Designing a minibinder for Cas2, one mutation step at a time

The surface this binder covers lies on CRISPR-associated endoribonuclease Cas2 1 from Pyrobaculum aerophilum. It is mostly helical, with small alanines set among isoleucines, a tryptophan and polar side chains such as lysine, and it extends to a loop near the end of the chain.

Target sequence: MIWLAVYDIEDDGERAKASAILQAWGFVRVQRSFYVGRMPRGKAADLLKILQRHVKSGHIALIPITDELLAKALELGRPPYAPLKPPKYAQIYVV

Starting binder, 84 residues: SRTERAKQMLFLLKNYVKENSGKFSKENREEFDKIYDKFIKIEEFSEEEKERLYSELGSFAKKVSKENSEFYIFFEAALERFSN

Co-folded model of the target and the binder:
Amino acid sequence: MIWLAVYDIEDDGERAKASAILQAWGFVRVQRSFYVGRMPRGKAADLLKILQRHVKSGHIALIPITDELLAKALELGRPPYAPLKPPKYAQIYVV
Amino acid sequence: SRTERAKQMLFLLKNYVKENSGKFSKENREEFDKIYDKFIKIEEFSEEEKERLYSELGSFAKKVSKENSEFYIFFEAALERFSN
């Protein structure tokens, strides 16, 4: 299952923590506050609990999407980090 | 398993250092590689070996944090994920 992770966090320390946690859980950065990852629902729920412990203000959403729906994305311009594509299987950057 | 989590931690940190190599000194990249090479060879981690790995990684992360605070934040996130 693919997850779109988006957040609006004003506190610099909390925002850095959210970014680090998402990356440690295999999410790929597309925009400053927009990430894409692949994991089972149970893992995404665990991740949200971890994020809740570290982010006291602001908003975070984990939005499920299918490979098919993500492939239909309409875009203008280029994403500043990684392309907006379905990520590989939910495994940690390992061979 | 203990071995799987230890190796997943090592792979995650190795990839981070590789993708962010410009944020590490040559000396610090070499030190990380020595830690990685020492522990990745272990086929089955004992509890003591896991504890030693996390201690060495923690000491490395604290040393590097003076110049790269992003790595320390990432290390803490990875530790939280894999240390159970």

The binder meets the target with its first and fourth helices. Every structure and binding outcome here comes from prediction, with nothing measured. Each step mutates the baseline, meaning the best design so far, and is compared with it.

What happens with I73V and R81N, given that binder Ile73 rests on target Ala16, Lys17 and Ala20, while binder Arg81 hydrogen-bonds to the target's Ala24 backbone and lies against its Trp25 and Ile92? The pair outperforms the start in silico and becomes the baseline. The pose shifts, bringing Val73 against target Lys17 and Ile21. Asn81 keeps the Ala24 and Trp25 contacts and trades Ile92 for hydrogen bonds with target Lys43. Binder Glu70 reaches target Ala16, binder Ala77 gains a backbone hydrogen bond to Trp25, and binder Glu80 loses its bond to target His54. Shorter side chains may let the helix settle closer, though neither mutation can be credited alone.

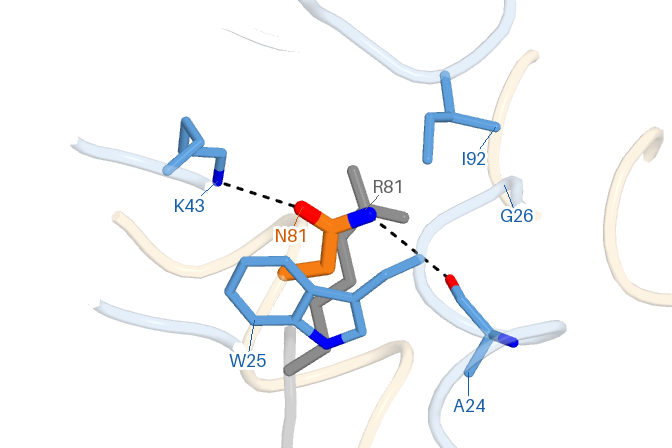
R81N, with the old side chain gray, the new one orange, and target Ala24, Trp25, Gly26, Lys43 and Ile92 blue. Dashes in these pictures mark polar contacts in a single prediction; the text goes by what most predictions agree on, which may be fewer bonds.

How does A78E fare, where the binder's alanine only grazes target Ala24? The design is far less likely to bind, by the model, and is dropped. No reliable pose emerges, perhaps because a long, charged side chain finds neither room nor a partner there.

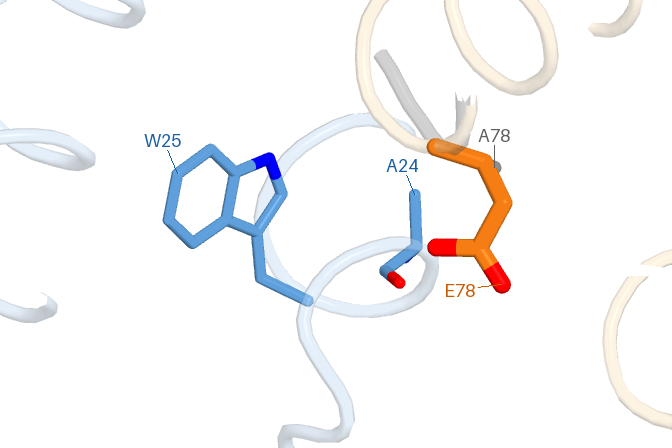
A78E beside target Ala24 and Trp25.

Binder Tyr16 just brushes target Gln23, so what does Y16R do? It underperforms badly in silico, and the baseline stands. The binder cannot be placed with confidence. So faint a contact hardly explains this, although the site may suit an aromatic ring better than a flexible positive charge.

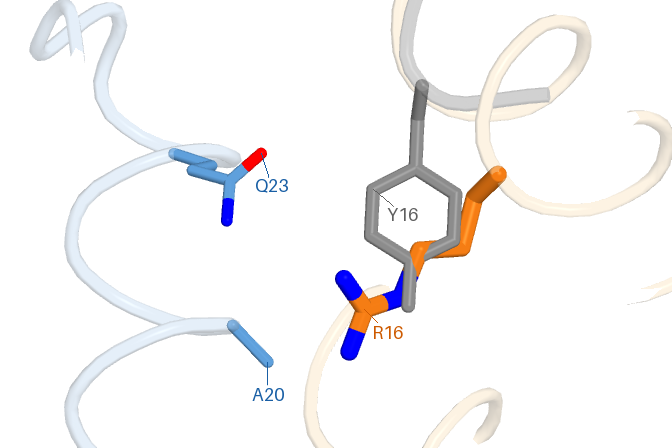
Y16R near target Ala20 and Gln23.

What about E80L with N81E, when binder Glu80 touches target Ile50 and forms a salt bridge with target Arg53, and binder Asn81 engages target Ala24, Trp25 and Lys43? The result is far inferior by the score and is set aside. Its pose is uncertain. Glutamate's side chain cannot donate a hydrogen bond as asparagine's does, which is a plausible cause, but the leucine may also contribute.

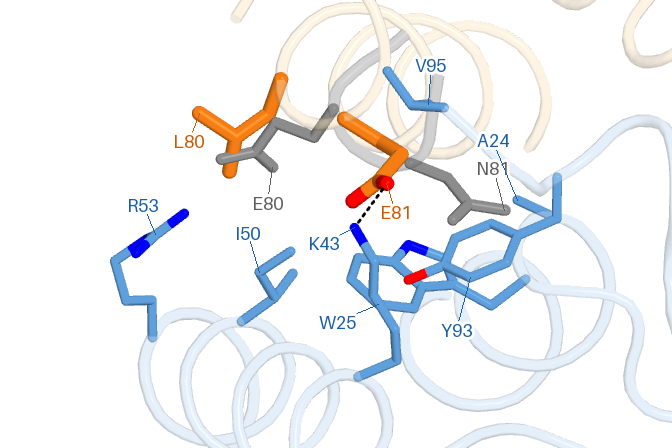
N81E and E80L with target residues including Ala24, Trp25, Lys43, Ile50 and Arg53.

Binder Ser1 has no lasting target contact, while binder Phe74 lies across target Ala20, Gln23 and Ala24. What comes of S1Y with F74Y? By the model, binding becomes much less likely, so neither is kept. There is no dependable complex to inspect. A hydroxyl forced against the alanines could be costly to bury, though F74Y is not tested alone.

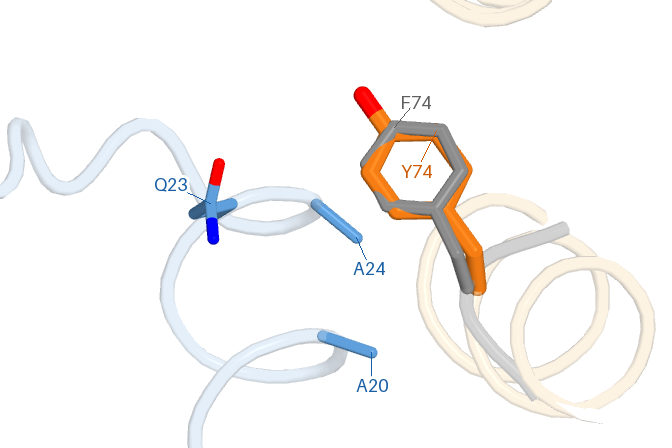
F74Y with target Ala20, Gln23 and Ala24.

What follows from E70L, which replaces a binder glutamate touching target Ala16? This design is superior by the score and becomes the baseline. Leu70 spreads over target Ala16, Lys17 and Ala20, and binder Val73 now also meets target His54. Leucine probably suits the nonpolar patch made by the alanine methyl groups and the hydrocarbon stem of the lysine.

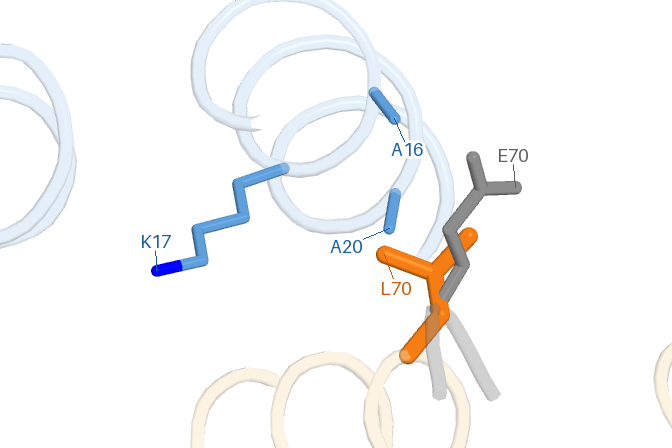
E70L with target Ala16, Lys17 and Ala20.

How do E4Y and L12F compare, where binder Glu4 skims target Ile92 and Val95 and binder Leu12 sits against target Ala24? They underperform in silico and are not carried forward. Tyr4 leans on Ile92, and Phe12 touches Ala24 and target Gly26. These added contacts do not explain the decline, and they show that touching more of the target need not help.

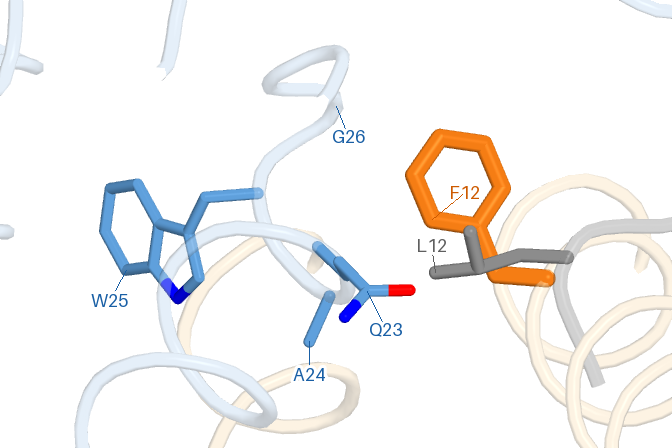
L12F beside target Gln23, Ala24, Trp25 and Gly26.

Binder Leu12 still rests on target Ala24, and binder Ala77 touches target Ile21 and makes a backbone hydrogen bond to target Trp25. What do L12M and A77L bring? The design is much inferior by the score and is discarded. It has no trustworthy pose. Leucine may be too bulky where the fourth helix approaches so closely, though the methionine could share the blame.

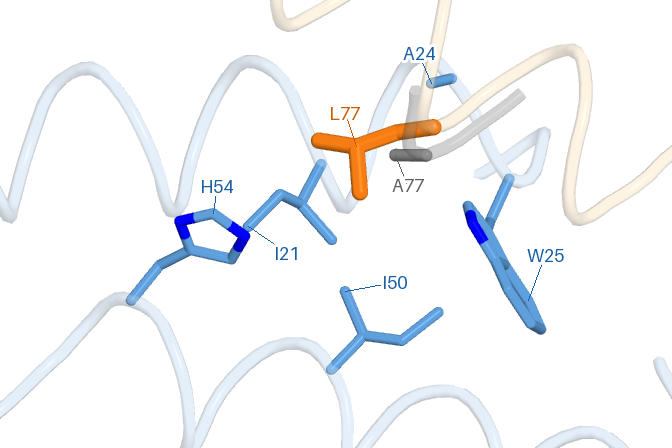
A77L among target Ile21, Ala24, Trp25, Ile50 and His54.

What if K7E changes a binder lysine with no stable target contact, while L12K replaces the leucine on target Ala24? The variant is far less likely to bind, by the model, leaving the baseline unchanged. Its placement is unresolved. A charge at a nonpolar contact is a reasonable suspect, but its effect cannot be separated from the charge reversal at binder position 7.

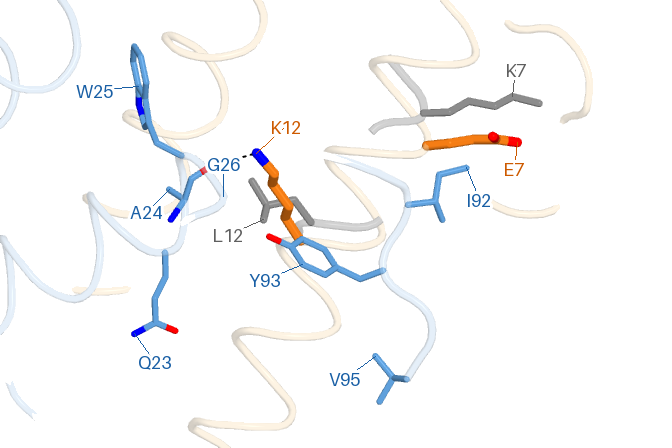
L12K and K7E with target residues including Ala24, Gly26, Ile92 and Tyr93.

In the current baseline, binder Asn15, Tyr16 and Ser69 make no consistent contact with the target. Where do N15Q, Y16W and S69E lead? Together they outperform the baseline in silico, and all are kept. Trp16 lies against target Ala20 and Gln23, Glu69 forms a salt bridge with target Lys17, and Gln15 remains unengaged. Binder Leu12 also picks up target Gly26. The larger ring and the charge pair may both help by extending the interface.

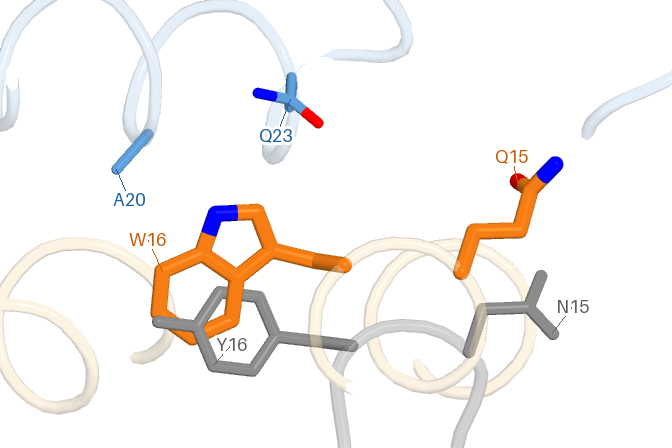
Y16W and N15Q near target Ala20 and Gln23.

What is the effect of E48K and K50Q, at third-helix positions of the binder that do not engage the target? The design is more likely to bind, by the model, and takes over as the baseline. Neither new residue holds a target contact, so the interface offers no explanation.

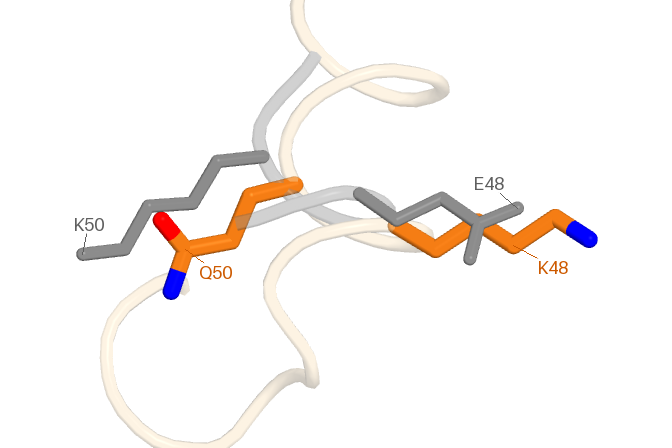
E48K and K50Q, with no target residue close enough to draw.

Binder Val17 has no regular partner on the target, whereas binder Glu80 touches target Ile50 and pairs with target Arg53. How do V17I and E80A turn out? They are superior by the score and join the baseline. Ile17 stays out of the interface, and Ala80 only brushes target Trp25 and Ile50. The salt bridge is evidently dispensable here. Alanine's preference for helices or better internal packing by isoleucine might account for the gain.

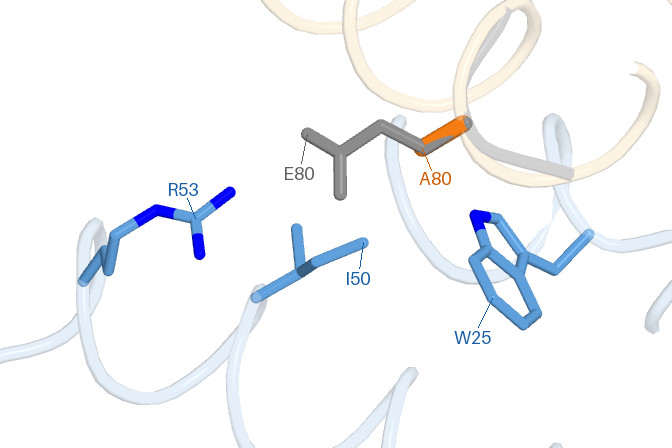
E80A with target Trp25, Ile50 and Arg53.

What does W16S do, replacing the binder ring that covers target Ala20 and Gln23? It underperforms by a wide margin in silico, so tryptophan stays. Ser16 scarcely reaches Gln23, and binder Leu70 loses contact with target Lys17. This single mutation suggests that the ring's broad surface matters and may steady neighbouring contacts.

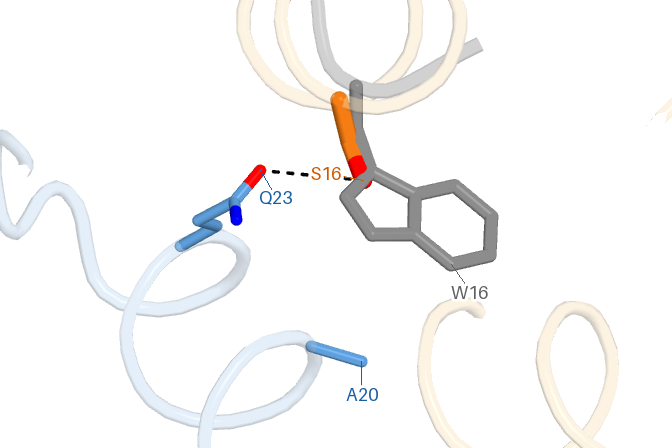
W16S beside target Ala20 and Gln23.

Binder Leu12 now touches target Gly26, and binder Asn81 retains its links to target Ala24, Trp25 and Lys43. What results from L12T with N81F? The design is inferior by the score and is not adopted. Thr12 has no firm contact, while Phe81 rests on target Trp25 and Ala90 without the former hydrogen bonds. Binder Trp16 also loses its packing on target Gln23, as does binder Glu69 on target Lys17. The new nonpolar contact seems not to repay these losses.

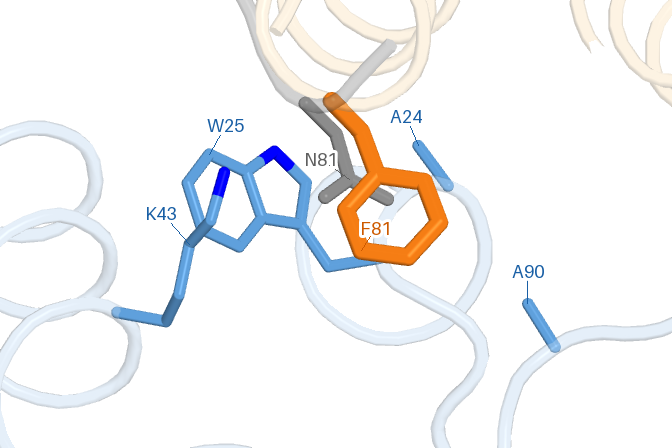
N81F with target Ala24, Trp25, Lys43 and Ala90.

How about V73I and N81I, with binder Val73 nestled among target Lys17, Ile21 and His54, and binder Asn81 bonded as before? By the model, this variant is much less likely to bind, and the baseline holds. No convincing pose is found. Isoleucine at 81 cannot make side-chain hydrogen bonds, and restoring isoleucine at 73 may crowd the shifted helix. Either or both could be responsible.

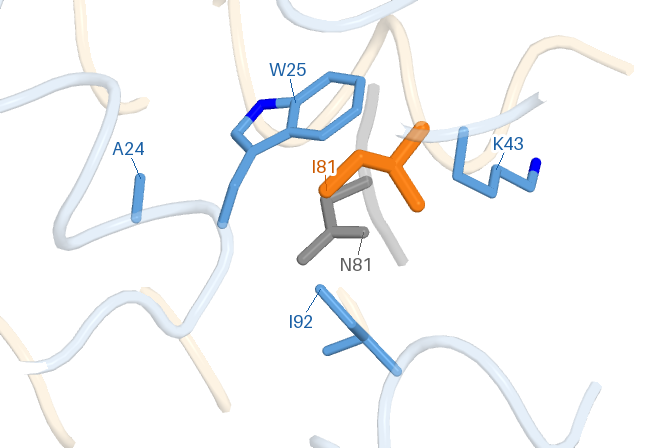
N81I with target Ala24, Trp25, Lys43 and Ile92.

What happens with E4R and L70E, when binder Glu4 has no persistent target contact and binder Leu70 spans target Ala16, Lys17 and Ala20? The pair strongly underperforms in silico and is rejected. Arg4 finds no partner, Glu70 touches only Ala16, and binder Asn81 loses its backbone hydrogen bond to target Lys43. This agrees with the earlier preference for leucine at 70, although E4R may add to the loss.

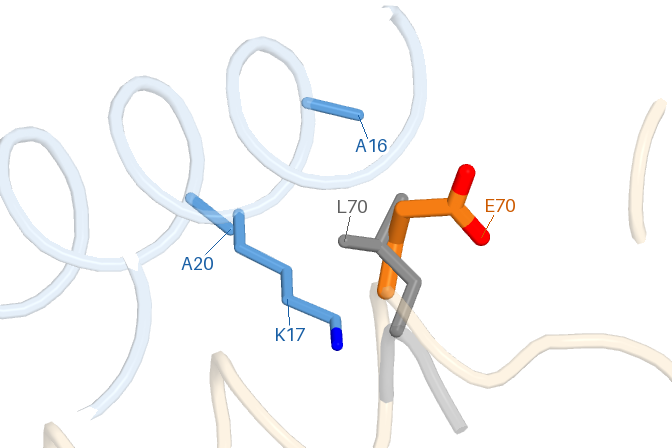
L70E with target Ala16, Lys17 and Ala20.

The best design overall carries N15Q, Y16W, V17I, E48K, K50Q, S69E, E70L, I73V, E80A and R81N. It is far more likely to bind than the start, by the model, and its interface is predicted with confidence.

Final binder: SRTERAKQMLFLLKQWIKENSGKFSKENREEFDKIYDKFIKIEEFSEKEQERLYSELGSFAKKVSKENELFYVFFEAALANFSN

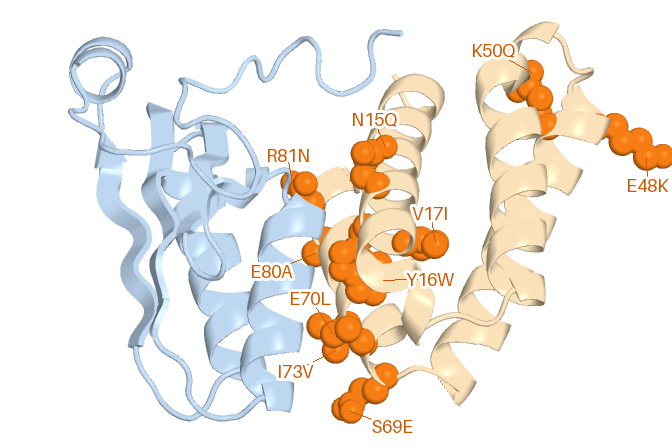
The whole final complex, with the target pale blue, the binder pale orange, and side chains that differ from the start as orange spheres.

The predictions favor a binder that covers the target helix from Ala16 to Trp25 with closely fitted nonpolar side chains. On the binder, that means leucine at 70 and tryptophan at 16, both supported by single mutations, along with valine at 73, phenylalanine at 74 and a small alanine at 77, whose evidence comes from combined mutations. Binder Leu12 lies on target Gly26, and every design replacing it fares worse, though always with another mutation present. Binder Gln8 and Phe11 touch target Tyr93 but are untested.

Around this patch, the favored polar residues have specific partners. Binder Asn81 hydrogen-bonds to target Ala24 and Lys43, and binder Glu69 pairs with target Lys17, while the salt bridge to target Arg53 can be given up. The predictions argue against glutamate at binder positions 70 and 78 and against arginine or serine at 16. More tentatively, they disfavor a charge at 12, a hydroxyl on the ring at 74, extra bulk at 73 or 77, and an acidic or nonpolar replacement for Asn81.